# A minibinder against a DUF4265 protein

The target is a DUF4265 domain-containing protein from Paenibacillus faecis.

Target sequence: MRTCEVGQSGVRTIKKSDQIQLCFDDKGGEVEVLDVVFIDEDTVALEENPIFNDQVSYGDIVRVKKVKEVYYYIETIKKSELIKLSWLLSKEVSESQELENLKDKVTKNAGRCERVFGGLLLLNIPKKFEQEIIREMKIILNTEG

Starting binder: QLNKELLQALLELLKKLGVNISALKGTDPSEFAKILAKEFKKKIEKSNYKNAEVEVDDDGSIEIYIETDEEYFYIELDSEGYYLGMEPWNKKKQ

Predicted starting complex, target first:
């Protein structure tokens, strides 16, 4: 199954994003395929979190240089105000109504949800919601009995 | 209360081991544990943890054993990649 694409840029026909090969080293070895939105030829806004690279995240605006079919990361122009949170969930929690309600709240408040595999959940949320979301997830996980 | 810490430890291991998570996007969750175990075994010696081991049980579930400073713990995932539990290692079951 694909990532969780509930209501945010996950409905690709709503936003005009492009997929690019973004390389994070100067030798072409650290390449990740990411959804982005071009601001101009040399500047993109990330529409997806890199899996292996931790210097940038969803919502960052970065400068790139295209060489053939690969875009090389140059620098971060502006860091996103969104923070990244992640959890490894049981199947019961992953399928729960309480989690669906939380994910809806996240997307309703300019955040993003992504699910990589069964229980691995990634969120990008505005900093001001951090404690509320952590508390709600903690309740969900603790009341899983 | 350890799910966040468990996930952070798992993500740090995946990141430091260079596991190809991009190849796992769109993968059937039932294959997740097998691929993860294989990647962990290939990369474990380069981790910043003192020791980490991965086992795949007969039913396809995966156990990830992690040693940190003074404790061991393990993480168990089912064959579809869902979290089954974590147990602090001080109980010394070996």
């Amino acid at each position: 199954m694909r990532t969780c694409e509930v209501g945010q840029s996950g409905v690709r026909t709503i936003k005009k994003s492009d997929q690019i090969q973004l390389c994070f080293d100067d030798k072409g070895g650290e390449v990740e395929v990411l959804d982005v939105v071009f601001i101009d030829e040399d500047t993109v806004a990330l529409e997806e979190n890199p899996i292996f690279n931790d210097q940038v995240s969803y919502g960052d605006i970065v400068r790139v240089k295209k060489v053939k079919e690969v875009y090389y990361y140059i620098e971060t122009i502006k860091k996103s105000e969104l923070i990244k949170l992640s959890w490894l969930l049981s199947k019961e929690v992953s399928e729960s109504q309480e989690l669906e309600n939380l994910k809806d709240k996240v997307t309703k408040n300019a955040g993003r949800c992504e699910r990589v595999f069964g229980g691995l959940l990634l969120l990008n949320i505005p900093k001001k919601f951090e404690q509320e979301i952590i508390r709600e997830m903690k309740i969900i996980l603790n009341t899983e009995g | 209360q350890l799910n966040k810490e468990l996930l952070q430890a798992l993500l740090e291991l995946l990141k430091k081991l260079g596991v190809n998570i991009s190849a796992l996007k769109g993968t059937d969750p039932s294959e997740f544990a097998k691929i993860l175990a294989k990647e962990f075994k290939k990369k474990i010696e380069k981790s910043n943890y003192k020791n980490a081991e991965v086992e795949v049980d007969d039913d396809g579930s995966i156990e990830i054993y992690i040693e940190t400073d003074e404790e061991y713990f393990y993480i168990e995932l089912d064959s579809e990649g869902y979290y089954l539990g974590m147990e602090p290692w001080n109980k010394k079951k070996q």

All structures and binding outcomes described here come from computational prediction, not from measurement.

## The binder's loops and amino terminus

Round 1 applies N20T+F32Y+G81E to the starting binder, which serves as the reference. Binder N20 has no stable partner, F32 in helix 2 rests on target F117, and loop residue G81 forms a backbone hydrogen bond with target G119. The sequence containing these changes is predicted to bind more loosely and is dropped. Its position on the target is uncertain. A glutamate may crowd the close backbone approach that glycine allows, but the three effects cannot be separated.

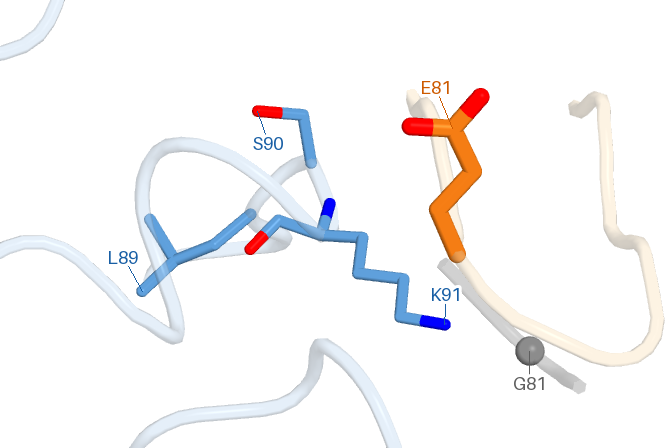
G81E overlaid on the earlier pose near target L89, S90 and K91, with the old side chain gray, the new one orange and target residues blue. Each close-up shows one of several predicted models, with close polar atoms joined by dashes; some don't hold up in repeat predictions, and the text doesn't count them.

Round 2 makes two loop changes, I21F+Y82K. Binder I21 lies against target I51, F52 and F117, while Y82 covers target S90, K91, S94, G118 and G119. Modeling suggests that the pair loosens binding, so the reference stands. No reliable pose emerges. Lysine would replace a flat ring with a positive charge beside target K91, and phenylalanine may fit poorly where isoleucine sat.

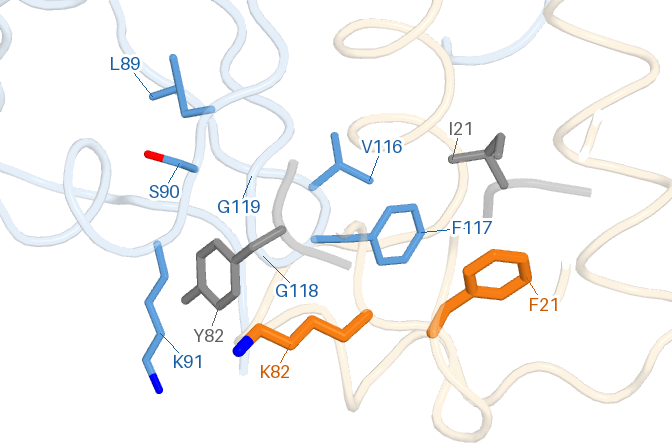
Y82K and I21F overlaid on the earlier pose, with target L89 to K91 and V116 to G119.

Round 3 tests Q1D+N20D. Binder Q1 grazes target K138 and N142, and N20 makes no lasting contact. The changes likely disfavor complex formation in the model and are not kept. The variant cannot be placed with confidence, and the sparse original contacts do not explain why.

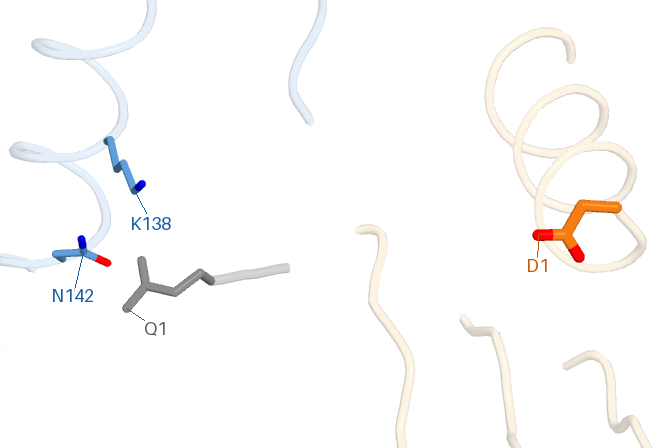
Q1D overlaid on the earlier pose beside target K138 and N142.

## Helix 1 and the target strand around W87

Round 4 introduces L7A+L14M in helix 1. Binder L7 presses on target S86, W87, L88 and L120, whereas L14 only brushes target F52. The predicted binding improves, and this design becomes the reference. A7 keeps target S86, W87 and L88, M14 reaches target F52 and F117, and binder N3 gains a backbone-to-backbone hydrogen bond with target L88. Alanine may let the helix settle against the strand while flexible methionine fills space between the aromatic rings, though either change could account for the gain.

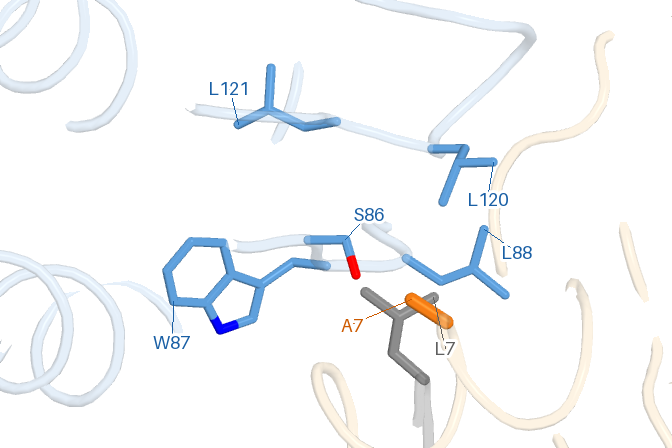
L7A with target S86, W87, L88, L120 and L121.

Round 5 tries Q1W+N3L+A7V. Binder Q1 skims target K138, N3 hydrogen-bonds to the backbone of target L88 and touches L141, and A7 sits on target S86 to L88. Following these changes, the binder is expected to bind more weakly, and they are discarded. W1 finds no steady partner, V7 keeps alanine's contacts, and L3 retains only target L141. Binder S22 and L24 pick up target V33 and F117 respectively, while L6 leaves target L88. The lost hydrogen bonds are a plausible cost, since a leucine side chain cannot form any.

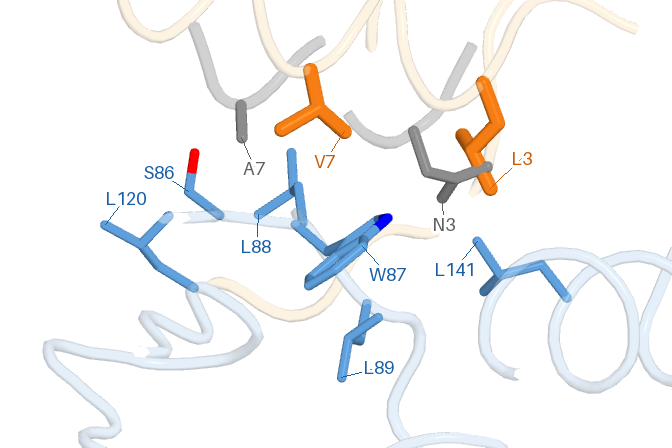
A7V and N3L with target S86 to L89, L120 and L141.

## The loop facing target K91

Round 6 makes the single change D78E, at a binder loop residue that scarcely meets target K91. In the prediction, this binder should bind far less avidly than the reference, which is retained. No credible pose is found. The charge is unchanged and the old contact is marginal, so the contacts offer no explanation. The shorter aspartate may help shape its own loop.

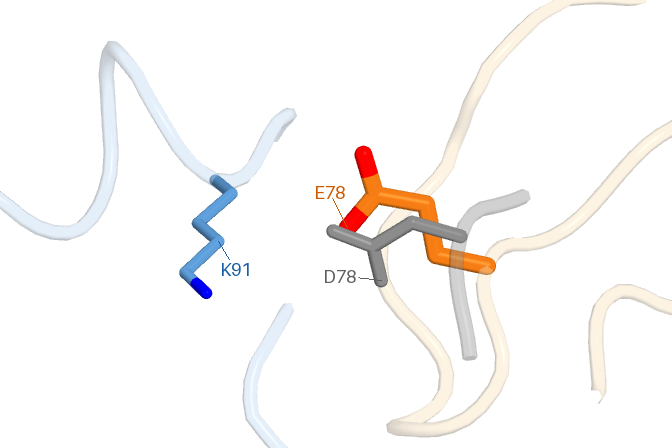
D78E beside target K91.

Round 7 combines K15D+D78A. Binder K15 in helix 1 leans on target F52, and D78 lies at the edge of target K91. The sequence containing both is predicted to bind much more loosely and is set aside. Its placement is unresolved. Another loss on replacing D78 fits a structural role for that residue, but K15D also reverses a charge and removes a long side chain from an aromatic surface.

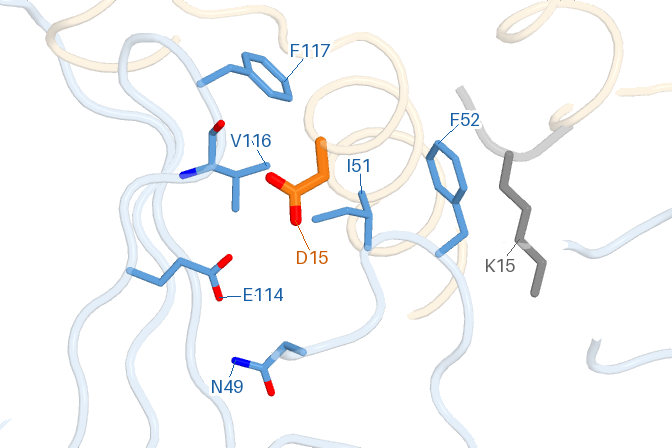
K15D overlaid on the earlier pose near target I51, F52, V116 and F117.

Round 8 tests Y82W. Binder Y82 spans target S90, K91, S94, G118 and G119, and in this reference it also hydrogen-bonds to target R115. Modeling suggests that the change greatly loosens binding, so tyrosine stays. The variant has no dependable pose. Tryptophan's double ring is probably too large or wrongly shaped for a site lined partly by glycine backbone.

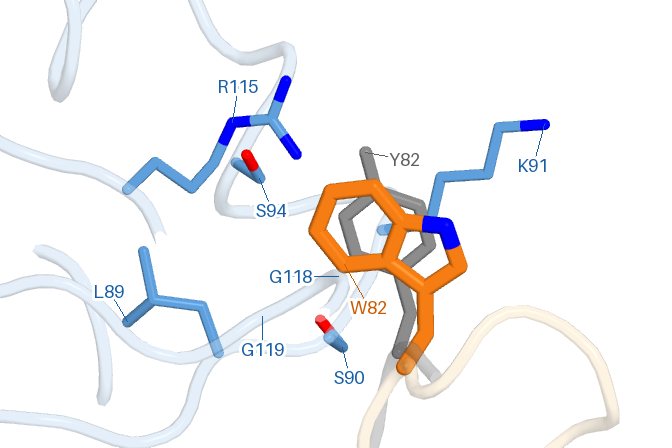
Y82W with target L89 to S94, R115, G118 and G119.

## The surfaces around target F52 and L88

Round 9 makes M14R, where the binder's methionine nestles against target F52 and F117. The change likely disfavors the modeled complex and is rejected. The prediction settles on no clear arrangement. Leucine and methionine both suit a nonpolar patch, whereas arginine would probably have to bury its charge there.

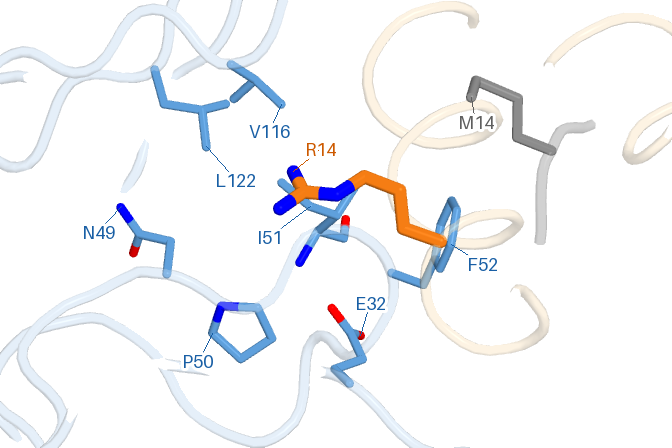
M14R overlaid on the earlier pose near target I51, F52, V116 and L122.

Round 10 applies K4E+K25A+L77E. Binder K4 rests on target W87, K25 forms a salt bridge with target E48 and a hydrogen bond to the backbone of V33, and L77 in strand 3 lightly touches target L88. The computed verdict is much weaker binding, and the reference holds. No trustworthy pose results. Losing the polar links at 25 or putting a charge at hydrophobic position 77 could each be costly, as could the charge reversal at 4.

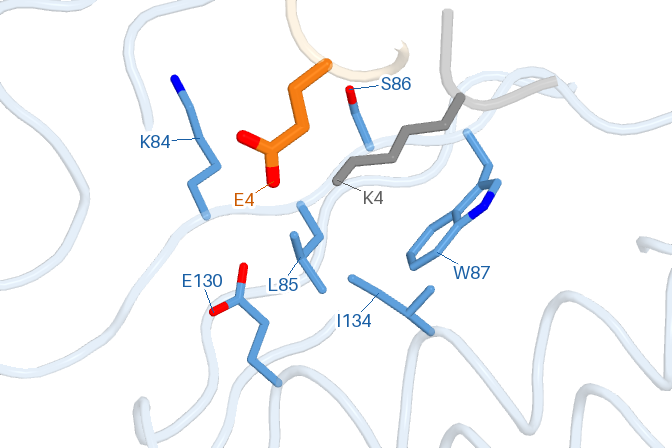
K4E overlaid on the earlier pose near target K84 to W87, E130 and I134.

Round 11 tests Y83L. This binder loop tyrosine contacts target L88 and L89 and shares a backbone hydrogen bond with L89. Following the change, the binder is predicted to bind more strongly, and it becomes the reference. L83 keeps the hydrogen bond and the packing against target L88, and binder L24 now meets target F117. The ring appears dispensable, and a smaller aliphatic side chain may sit more comfortably against the target's leucine.

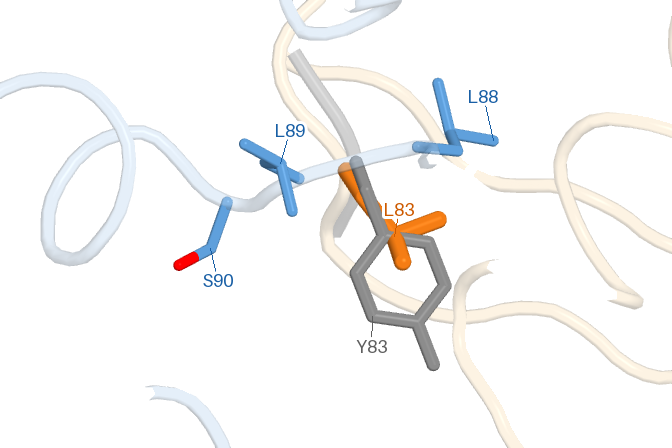
Y83L with target L88, L89 and S90.

Round 12 introduces K15S+K25S+M86E. Binder K15 lies on target F52, K25 pairs with target E48, and M86 in strand 4 just reaches target L88. This binder should, by the model, bind far less avidly, and it is not carried forward. S15 still touches target F52 and hydrogen-bonds to its backbone, but S25 and E86 have no stable partners. Binder N3 loses its backbone-to-backbone bond with target L88, and L24 leaves target F117. The new hydrogen bond seems unable to offset these scattered losses, including the salt bridge.

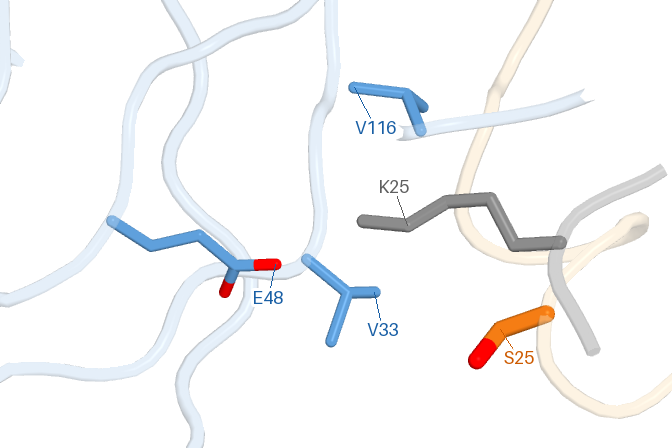
K25S with target V33, E48 and V116.

## Helix 1 and the site beside target G118

Round 13 enlarges three binder side chains with A7M+I21W+Y82W. A7 faces target S86 to L88, I21 meets target I51, F52 and F117, and Y82 occupies the site between target K91 and G118. The sequence containing them is predicted to bind much more loosely and is abandoned. Its pose is indeterminate. Crowding is plausible, but Y82W was already very costly alone, so little is learned about the other two.

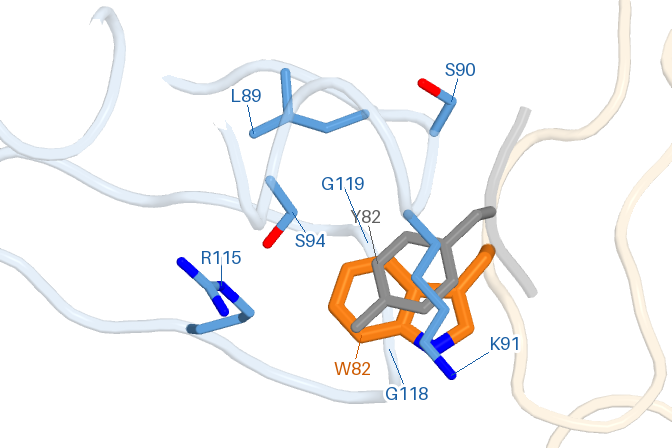
Y82W with target S90, K91, S94, R115, G118 and G119.

Round 14 makes K4Q+K15R+Y82F. Binder K4 touches target W87, K15 touches target F52, and Y82 covers target S90, K91, S94, G118 and G119. Modeling suggests that the combination tightens binding, making it the new reference. Q4 and F82 keep their predecessors' partners, while R15 spreads across target I51, F52, N53 and D54. Arginine's broad, flat tip may suit this loop of nonpolar, polar and acidic residues, though its contribution is not isolated.

Elsewhere, binder N3 gains target W87, N20 gains target F52 and L36 gains target F117. In exchange, N3 gives up its backbone-to-backbone bond with target L88, A7 leaves that same leucine, and M14 leaves target F52.

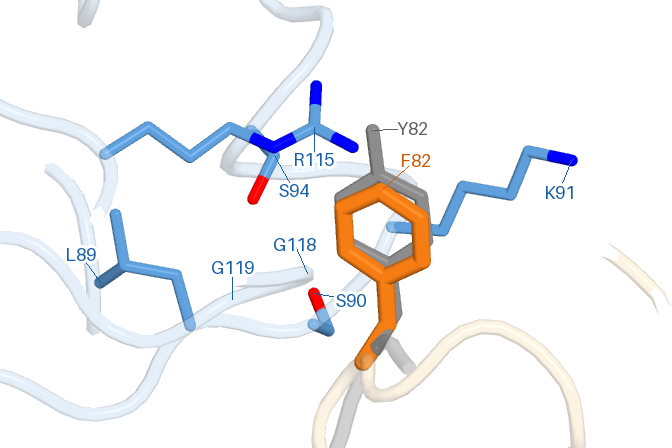
Y82F with target L89 to S94, R115, G118 and G119.

Round 15 tests N3Q. Binder N3 sits against target W87, L88 and L141, with its side chain hydrogen-bonded to the L88 backbone. The change likely disfavors complex formation in the model, so asparagine remains. Q3 trades the side-chain bond for one between backbones and loses target W87. Binder A7 regains target L88, but L77 loses target F117. Glutamine's extra methylene probably carries the amide past its best bonding position.

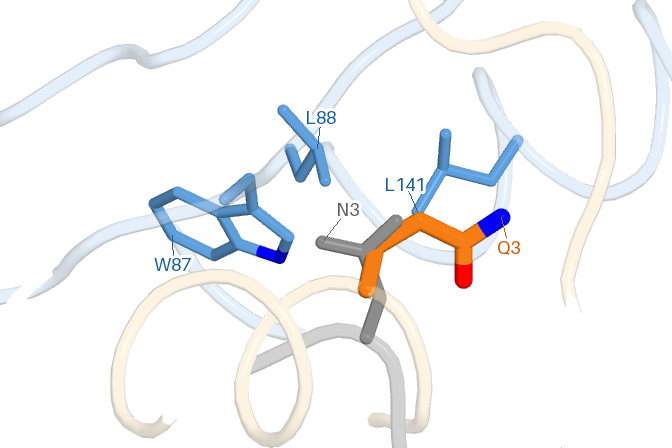
N3Q with target W87, L88 and L141.

Round 16 restores the hydroxyl with F82Y, where the binder's ring lies on target S90, K91, S94, G118 and G119. Predicted binding weakens, and phenylalanine is kept. Tyrosine touches the same residues, so the contacts do not explain the difference. The hydroxyl may lose water without gaining a good enough partner. This reversal does show that F82 is favored in its own right in this background.

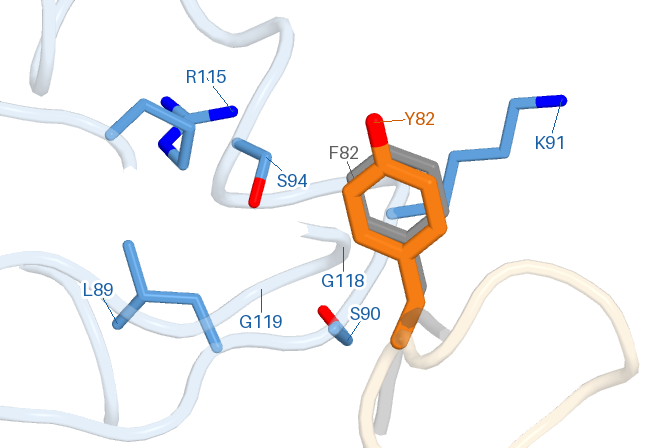
F82Y with target S90, K91, S94, R115, G118 and G119.

Round 17 pairs N3Q+S22E. Binder N3 contacts target W87, L88 and L141 and bonds to the L88 backbone, while loop residue S22 glances off target V33. Following these changes, the binder is expected to bind more weakly, and neither is adopted. E22 packs against target V33, but Q3 again loses target W87 and the side-chain hydrogen bond, and binder L77 again leaves target F117. The added contact apparently fails to compensate for N3Q.

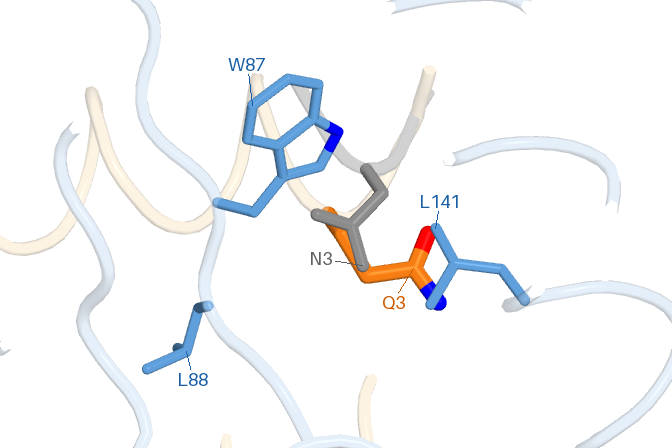
N3Q beside target W87, L88 and L141.

## The whole interface

The best design is the reference from round 14, carrying K4Q+L7A+L14M+K15R+Y82F+Y83L. It is predicted to bind far better than the starting binder, with a confidently modeled interface.

Final binder: QLNQELAQALLELMRKLGVNISALKGTDPSEFAKILAKEFKKKIEKSNYKNAEVEVDDDGSIEIYIETDEEYFYIELDSEGFLLGMEPWNKKKQ

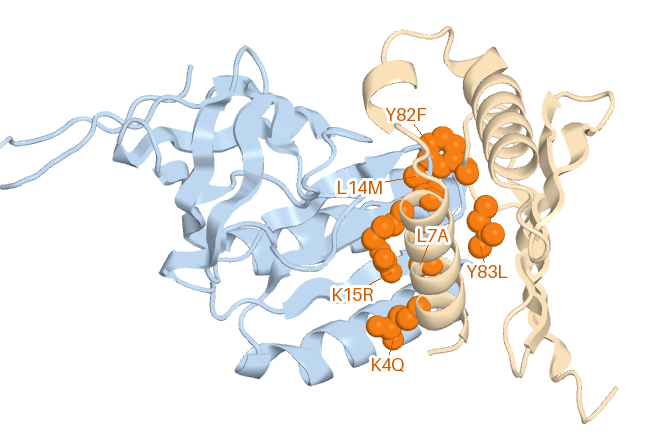
The final complex, with the target pale blue, the binder pale orange and side chains that differ from the start as orange spheres.

The predictions favor nonpolar coverage of the target, with side chains sized to fit. Target F117 gathers binder L10, M14, I21, F32, L36 and L77, and position 14 does better with methionine than with arginine. Along the target strand from S86 to L88, the favored helix has a small residue at 7 and asparagine at 3, whose amide reaches the backbone. At the target loop from I51 to D54, it has a long, basic arginine at 15, although the choices at 7 and 15 are tested only alongside other changes.

In the binder loop, the predictions favor phenylalanine at 82 over tyrosine and especially tryptophan, and leucine over tyrosine at 83. Binder G81 and L83 hold backbone hydrogen bonds to target G119 and L89, while binder E80 and K43 form salt bridges with target K91 and E30. The predictions argue against adding bulk at close-fitting sites, putting charges on the hydrophobic face, or replacing binder D78, which matters more than its slight contact would suggest.